The target is a YwqK family toxin-antitoxin system antitoxin from Acinetobacter qingfengensis.

Target sequence: MVTGCSSTPPTSSTVAPAQPQPSENQTQITTTQPIIAYYDLESNYSATPVKGGFYRILLGRDHQGRFLAQDFFTDSKQKQTDPFWLDTITGFYDFGTDHIDSFIQSYYKNGKLHFKGTYKNGEIVGLYQMFYPSGQKALDWTETDQKIHAIYYYPSGKKAAETLYLNDKMLTNQYWDHNGKIIKDDTLGEQIIEQINTQTKIGQ

Starting minibinder sequence: MKRKLLIFRNEDGVVHYIVDEDDEELIEKLFKKYGSNLLLEIELSRDEMRKMLKVIYKKKHPDLSDEEIDKMVEEKLDKLFGN

Modelled complex:
């Protein structure tokens, strides 16, 4: 089971709103790339811009009814994601990954890659990678069939944890300290993973 | 009966309205209030409404169970779409 690695996407750039006339029965976007939502730093939906937060633009829809969106940092107007697909309109109100239905790349304010991966039904599928703000790799996550293999790294690049799940059951886990020494206490090992997740949060 | 999501620019933000597409009086009132600031108009299915209401009600009622939220959502949908 995957938790904690999908804490935050996204923000987008402001475009001047078009002024459409009331028109016939259509579900199309009536303004070029409108901002449809704002979010605060804690990922809560907001009707208005919030300092330190994010905004989401709508780029289009496909024939399956999905929404193509892109997110930006509110303060800098730099992209926080590349374009990605949302499965339903609920994704307008939920900044998390529960409604992402495509490959997505997320970025820190400094422009470096935050994470990339593919989501379906709110879950990671295939290869997922996460990075520190420095650009160093923090996590390699691979899911094939019913096997989940995760390797976590310290900011130094040294391996910190490795876990393997098969059929939702942990088969192996191993943890190392900053010097590469094995940590046998699983509670300490889990705290290391939690710290890595904290050090890779998008906000601050 | 179909529902619409209307998103308007309002000063420094956006406002979202869910309306019955046949409610001509409300729609006219909204366009009088916001003028030509319509950003997005989307038709909503019952399933899309269900998912959206669940997110909204969970945030509004953080102490309720998922089962209680689901019941509230279905009761609201029945009212909006008819049984």
């Amino acid at each position: 089971m995957v938790t904690g690695c999908s804490s935050t996407p996204p923000t987008s750039s402001t475009v001047a709103p078009a002024q459409p006339q009331p028109s016939e029965n259509q579900t199309q976007i009536t303004t070029t790339q409108p901002i449809i939502a704002y979010y605060d730093l804690e990922s809560n939906y907001s009707a208005t811009p919030v300092k330190g937060g994010f905004y989401r633009i709508l780029l289009g829809r496909d024939h399956q009814g999905r929404f193509l969106a892109q997110d930006f940092f509110t303060d800098s107007k730099q992209k926080q994601t590349d374009p990605f697909w949302l499965d339903t309109i609920t994704g307008f109100y939920d900044f998390g990954t529960d409604h992402i239905d495509s490959f997505i790349q997320s970025y820190y304010k400094n422009g470096k890659l935050h994470f990339k991966g593919t989501y379906k039904n709110g879950e990671i599928v295939g290869l997922y990678q996460m990075f520190y703000p420095s650009g160093q790799k923090a996590l390699d996550w691979t899911e094939t069939d019913q096997k989940i293999h995760a390797i976590y790294y310290y900011p130094s690049g040294k391996k910190a944890a490795e876990t393997l799940y098969l059929n939702d059951k942990m088969l192996t886990n191993q943890y190392w300290d900053h010097n590469g020494k094995i940590i046998k206490d699983d509670t300490l090992g889990e705290q290391i993973i939690e710290q890595i997740n904290t050090q890779t949060k998008i906000g601050q | 009966m179909k529902r619409k999501l209307l998103i308007f620019r309002n000063e420094d933000g956006v406002v979202h309205y869910i309306v019955d597409e046949d409610d001509e009086e409300l729609i006219e009132k909204l366009f009088k209030k916001y003028g030509s600031n319509l950003l997005l108009e989307i038709e909503l299915s019952r399933d899309e409404m269900r998912k959206m209401l669940k997110v909204i009600y969970k945030k509004k009622h953080p102490d309720l169970s998922d089962e209680e939220i689901d019941k509230m959502v279905e009761e609201k949908l029945d009212k909006l779409f008819g049984n």

Every structure and binding outcome here is a computed prediction, not a measurement.

## Design 1: Loops and helix 2

Is D12L/G13M/L38T/E48V predicted to help or hurt the starting binder?

Result: It hurts greatly. Binder loop residues D12 and G13 originally graze target Y38, T48 and P49, binder L38 brushes target T30, and binder E48 forms a salt bridge with target R61. The variant has no reliable pose. Losing the bridge or the glycine's flexibility could matter, but neither is tested alone.

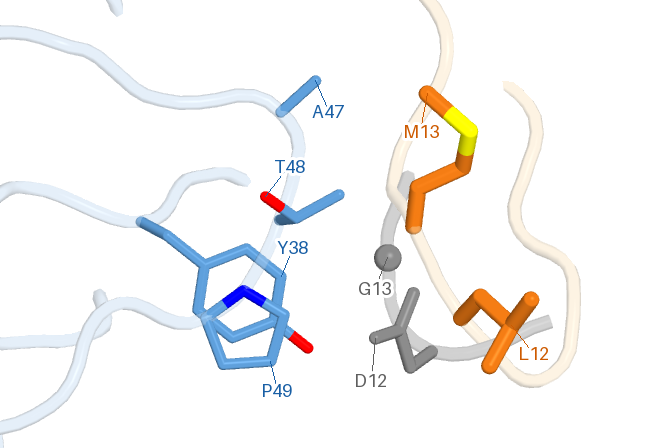
G13M and D12L near target Y38, A47, T48 and P49, with old side chains gray, new ones orange and target residues blue. The close-ups each come from a single predicted structure, whose polar contacts are dashed; a bond that most other predictions lack is treated as absent in the text.

## Design 2: Strand 1 and its loop

Is predicted binding lost with R9V/D12Y?

Result: Yes, it declines sharply. In the starting binder, R9 lightly touches target I35 and Y38, and D12 sits near target P49. Afterward the binder cannot be placed with confidence. Such faint contacts hardly explain the drop, though removing both charges may disturb the turn.

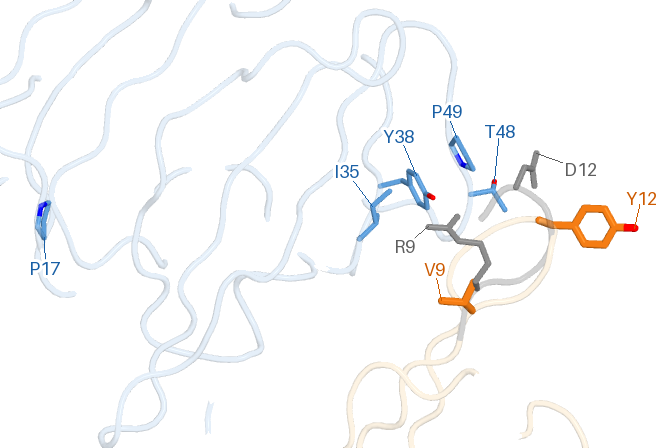
D12Y and R9V beside target I35, Y38, T48 and P49.

## Design 3: Strand 2

Is H16N expected to increase affinity for the target?

Result: Yes, an increase is expected, and this becomes the current lead. Binder H16 hydrogen-bonds to target Y45, Y93 and the I36 backbone, and rests against both tyrosines. N16 keeps the tyrosine bonds and the Y93 packing but gives up the rest.

Binder R9 gains a bond to the target's I35 backbone, while some hydrophobic contacts elsewhere lapse. The smaller amide may satisfy the tyrosines while letting the strands settle more comfortably.

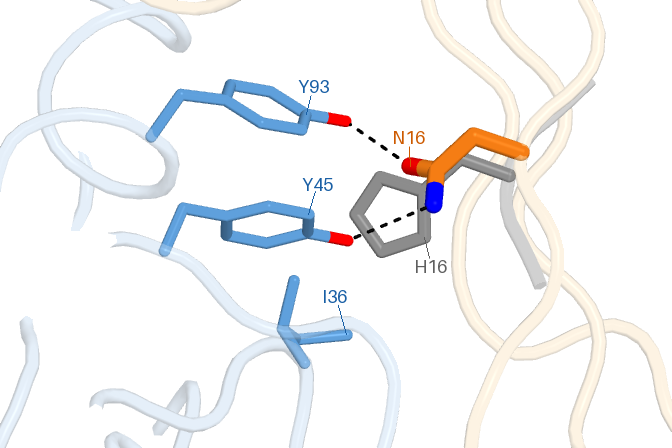
H16N with target I36, Y45 and Y93.

## Design 4: Loops and helices

Would N10D/M49L/H61Y/K71R likely compromise the binder's hold?

Result: Unlikely; the hold would probably tighten, and all four replacements join the current lead. None of these binder positions touches the target steadily, before or after. An effect on the binder's own fold is possible, but the contacts neither explain the gain nor single out a replacement.

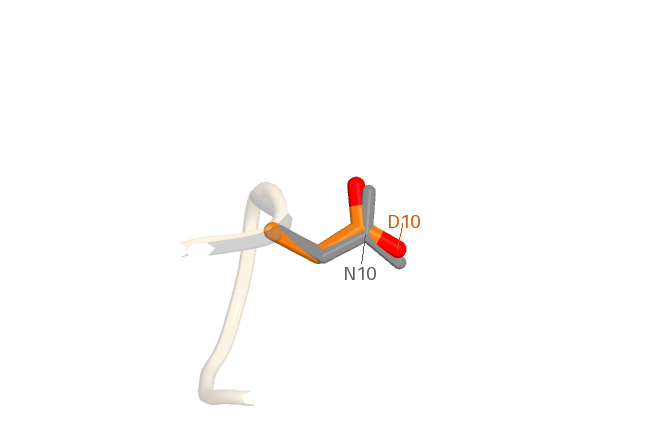
N10D, with no target residue close enough to draw.

## Design 5: Strand 3

Does I42E weaken or strengthen modelled binding?

Result: Neither; it is about steady, and the current lead stays. Binder I42 lies against target F67. Glutamate keeps that contact, reaches target I89 and forms a salt bridge with target R61. The bridge may only repay the cost of bringing a charge into hydrophobic surroundings.

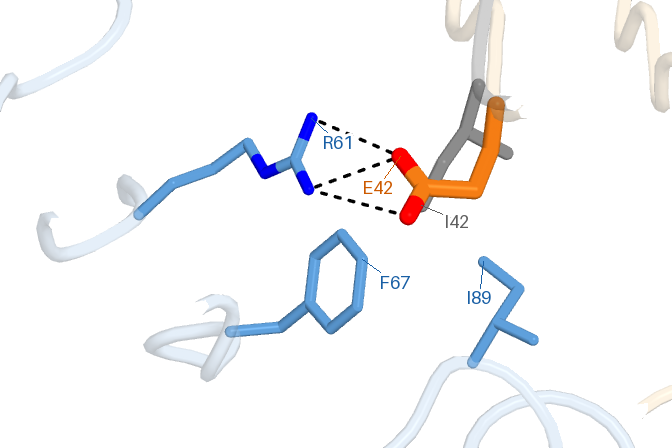
I42E among target R61, F67 and I89.

## Design 6: Strand 1 and helix 2

Should we expect L5Q/M52I/V55R/I56L to help or hurt?

Result: It hurts badly in the prediction. In the current lead, binder L5 meets target I89, binder M52 and I56 lean on target Y93, and binder V55 covers target T90, Y93 and D94. No dependable pose remains. Polar glutamine and bulky, charged arginine may suit this closely packed patch poorly, though the other two replacements could contribute.

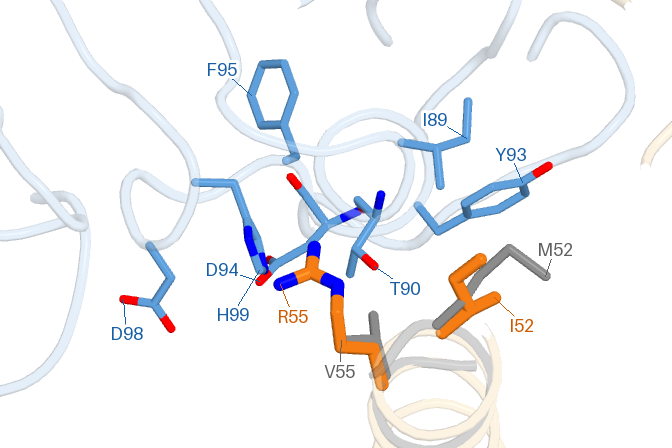
V55R and M52I laid onto the earlier pose, near target I89, T90, Y93 and D94.

## Design 7: Along helix 2 and strand 1

Does the model lose binding with I7L/E48K/I56V/K59T?

Result: Yes, it declines steeply. Locally, little looks amiss. Binder L7 now sits against target I36, position 48 still skims target T90, V56 retains target Y93, and T59 touches target N44 more firmly than lysine does.

Yet the pose shifts, separating binder L39 from target P34 and costing binder V14 its packing with target A47. That displacement may outweigh the local gains.

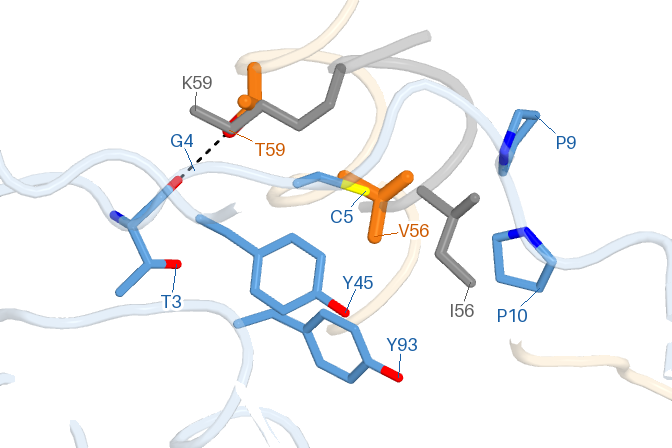
K59T and I56V with target residues including Y45 and Y93.

## Design 8: The loop after strand 1

Is E11D expected to raise affinity?

Result: No; essentially no change is expected, and the current lead keeps E11. Neither acidic side chain contacts the target steadily. Neighboring binder D12 gains a backbone hydrogen bond to target Y38 and a contact with target P49, without evident benefit.

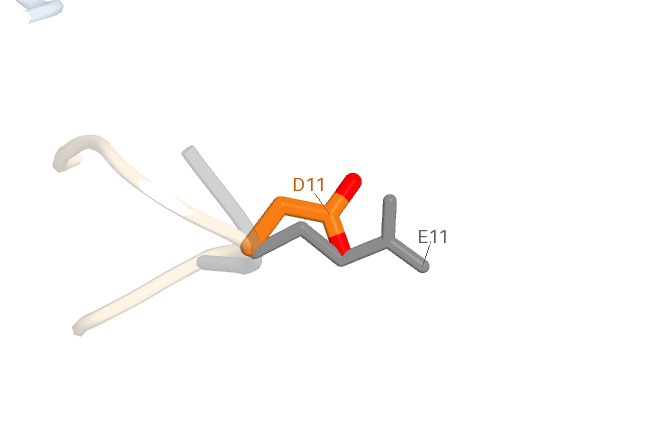
E11D, with no target residue within drawing range.

## Design 9: Loop, strand 3 and helix 2

Would G13I/L39V/L40W/M52L likely loosen the binder's grip?

Result: Yes, likely compromising it severely. In the current lead, binder G13 skirts the target's A47 to P49 loop, L39 nestles against target P34 and I36, L40 meets target F67, and M52 meets target Y93. The variant yields no trustworthy pose. Isoleucine may strain the turn, or tryptophan may crowd the interface; hydrophobicity alone evidently does not ensure a fit.

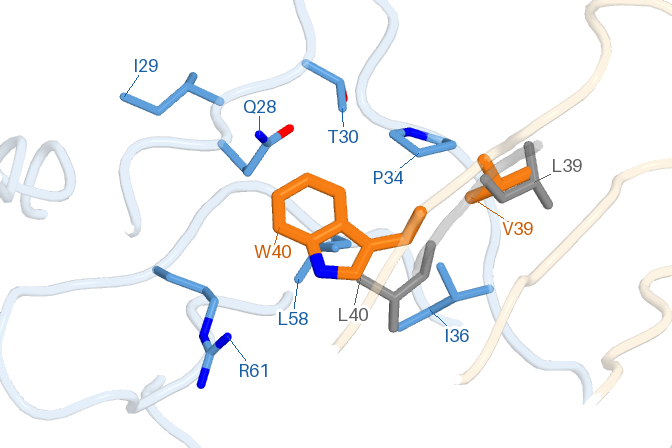
L40W and L39V near target P34, I36, L58 and R61.

## Design 10: Along strand 2

Does V14L/N16V weaken or strengthen predicted binding?

Result: It weakens it greatly. Binder L14 keeps valine's backbone bond with target A47 but moves its side-chain contacts to target I36, A37 and Y38. Binder V16 cannot hydrogen-bond through its side chain and only grazes target Y45 and Y93. The pose shifts.

Histidine and asparagine both bond to these tyrosines, so lost polarity at 16 is a plausible cause, though V14L may share responsibility.

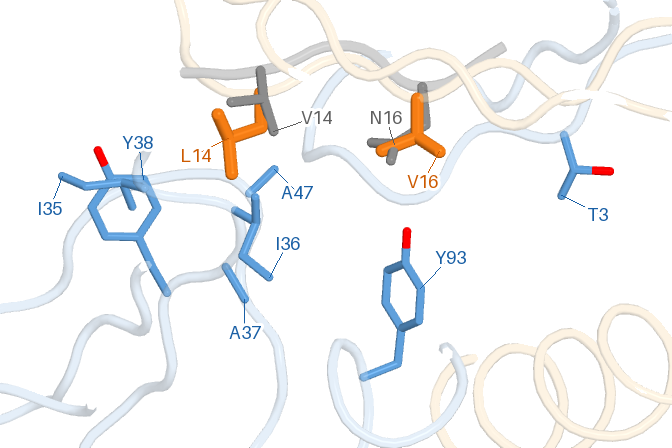
V14L and N16V, with the old binder laid onto the new pose, near target I36, Y38, A47 and Y93.

## Design 11: Strands and helix 2

Does L5H/I42V/L44Y/I56A help or hurt the computed interaction?

Result: It hurts, by a wide margin. Binder H5 keeps target I89 and adds Y93, V42 keeps target F67 and adds T27, and Y44 turns a faint touch on target I89 into packing and a hydrogen bond to its backbone.

However, binder A56 loses isoleucine's contact with target Y93, the pose moves, and binder V55 leaves target Y93 and D94. Loosening helix 2 may cost more than the new contacts return.

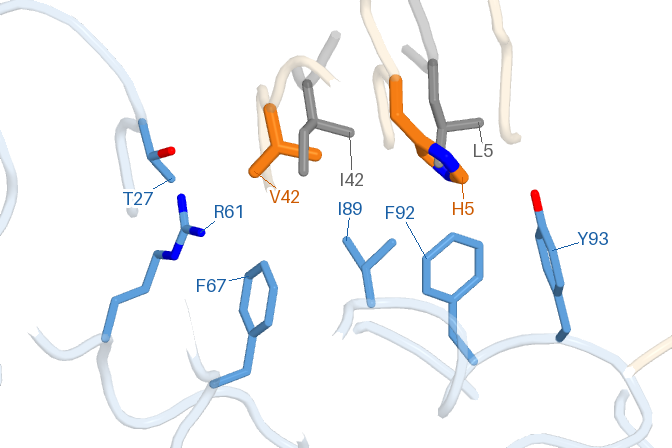
I42V and L5H with target T27, F67, I89 and Y93.

## Design 12: Strands 1 and 3

Is binding predicted to be lost with R3G/E41Q?

Result: No, it is gained, and both replacements enter the current lead. Neither binder position contacts the target steadily in either form. Binder K59 now meets target D94, while binder L39 leaves target I36 and binder V55 leaves target Y93. Any benefit seems indirect, and the contacts do not clearly explain it.

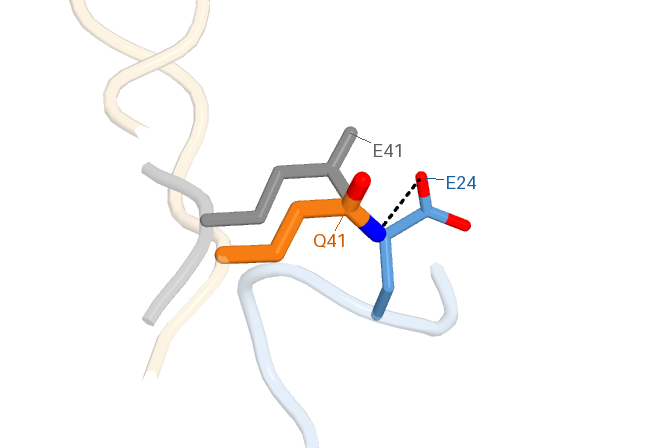
E41Q near target E24.

## Design 13: The starts of two strands

Is K4M/L39G expected to increase affinity?

Result: No; a decrease is expected. Binder position 4 stays clear of the target. Binder L39 rests on target P34, whereas glycine merely brushes target I29, T31 and P34. Binder R9 also loses its bond to the target's I35 backbone, and new hydrophobic contacts elsewhere fail to compensate. Removing leucine's cover over the proline is the likelier cause, although it is not isolated.

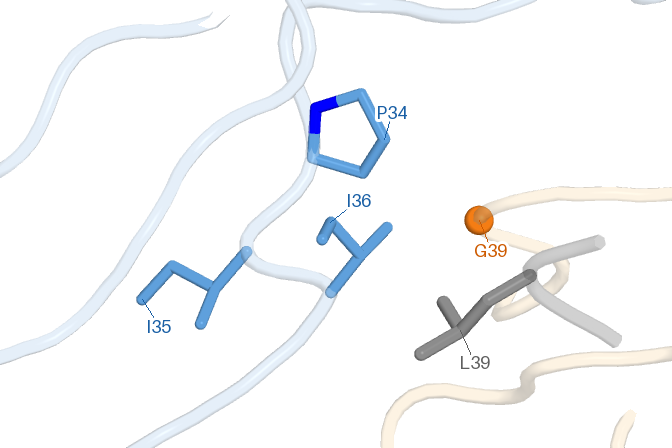
L39G beside target P34, I35 and I36.

## Design 14: Position 12

Would D12E likely compromise the hold on the target?

Result: Unlikely; the hold probably stays about the same, and the current lead is unchanged. Both binder side chains only skim target T48 and P49. Glutamate preserves the charge, and its extra length finds no new partner.

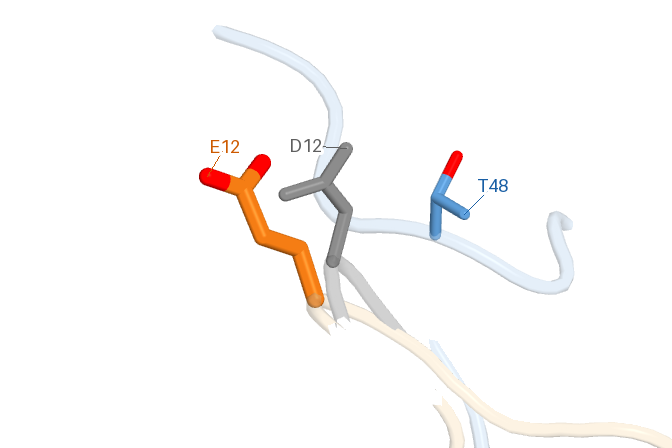
D12E next to target T48.

## Design 15: Across the strands

Does L5T/R9K/D12E/L40D weaken or strengthen binding in the model?

Result: It weakens it dramatically, leaving no credible pose. In the current lead, binder L5 contacts target I89, R9 hydrogen-bonds to target Y38 and the I35 backbone, and L40 fits against target I36 and L58. D12E is tolerated alone, so suspicion falls on the others. Aspartate puts charge on a hydrophobic patch, threonine offers less nonpolar surface, and lysine lacks arginine's broad hydrogen-bonding group.

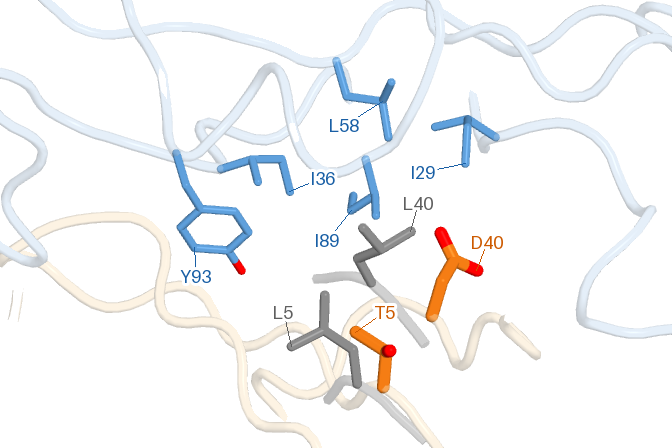
L40D and L5T laid onto the earlier pose, near target I36, L58, I89 and Y93.

## What the predictions favor

The best overall is design 12, carrying R3G/N10D/H16N/E41Q/M49L/H61Y/K71R. Its predicted binding is far better than the starting binder's, with a confidently modelled interface.

Final sequence: MKGKLLIFRDEDGVVNYIVDEDDEELIEKLFKKYGSNLLLQIELSRDELRKMLKVIYKKKYPDLSDEEIDRMVEEKLDKLFGN

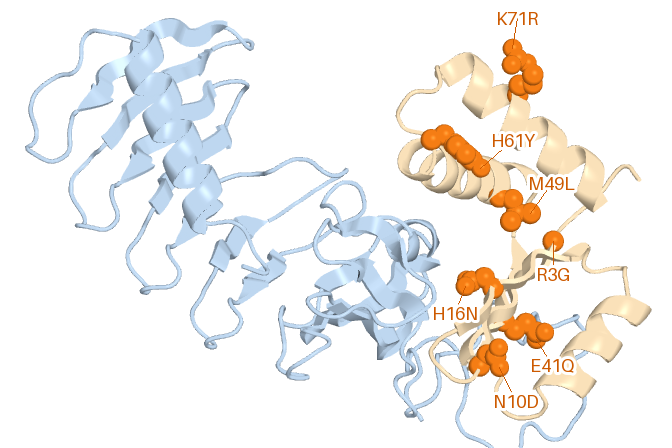
The final complex, with the target pale blue, the binder pale orange and side chains that differ from the start as orange spheres.

The predictions favor a compact polar side chain at binder position 16, with asparagine bonding to target Y45 and Y93, the only gain traced to a single replacement. Nearby, binder R9 bonds to target I35 and Y38, and binder V14 pairs its backbone with target A47.

Around these, the models favor medium-sized hydrophobic side chains on the binder: L39 for target P34, L40 for I36 and L58, and L5 and L44 for I89. Binder I42 covers target F67, though glutamate, reaching target R61, does about as well. On the binder's helix 2, M52 and I56 meet target Y93, V55 meets T90 and D94, and K59 forms a salt bridge with D94.

Swaps between acidic residues at binder positions 11 and 12 appear neutral. The predictions argue against bulky hydrophobics at 12 and 13, a nonpolar 16, polar residues at 5, 40 or 55, and stripping the side chain at 39 or 56. These cautions all come from combined replacements, so each remains an inference.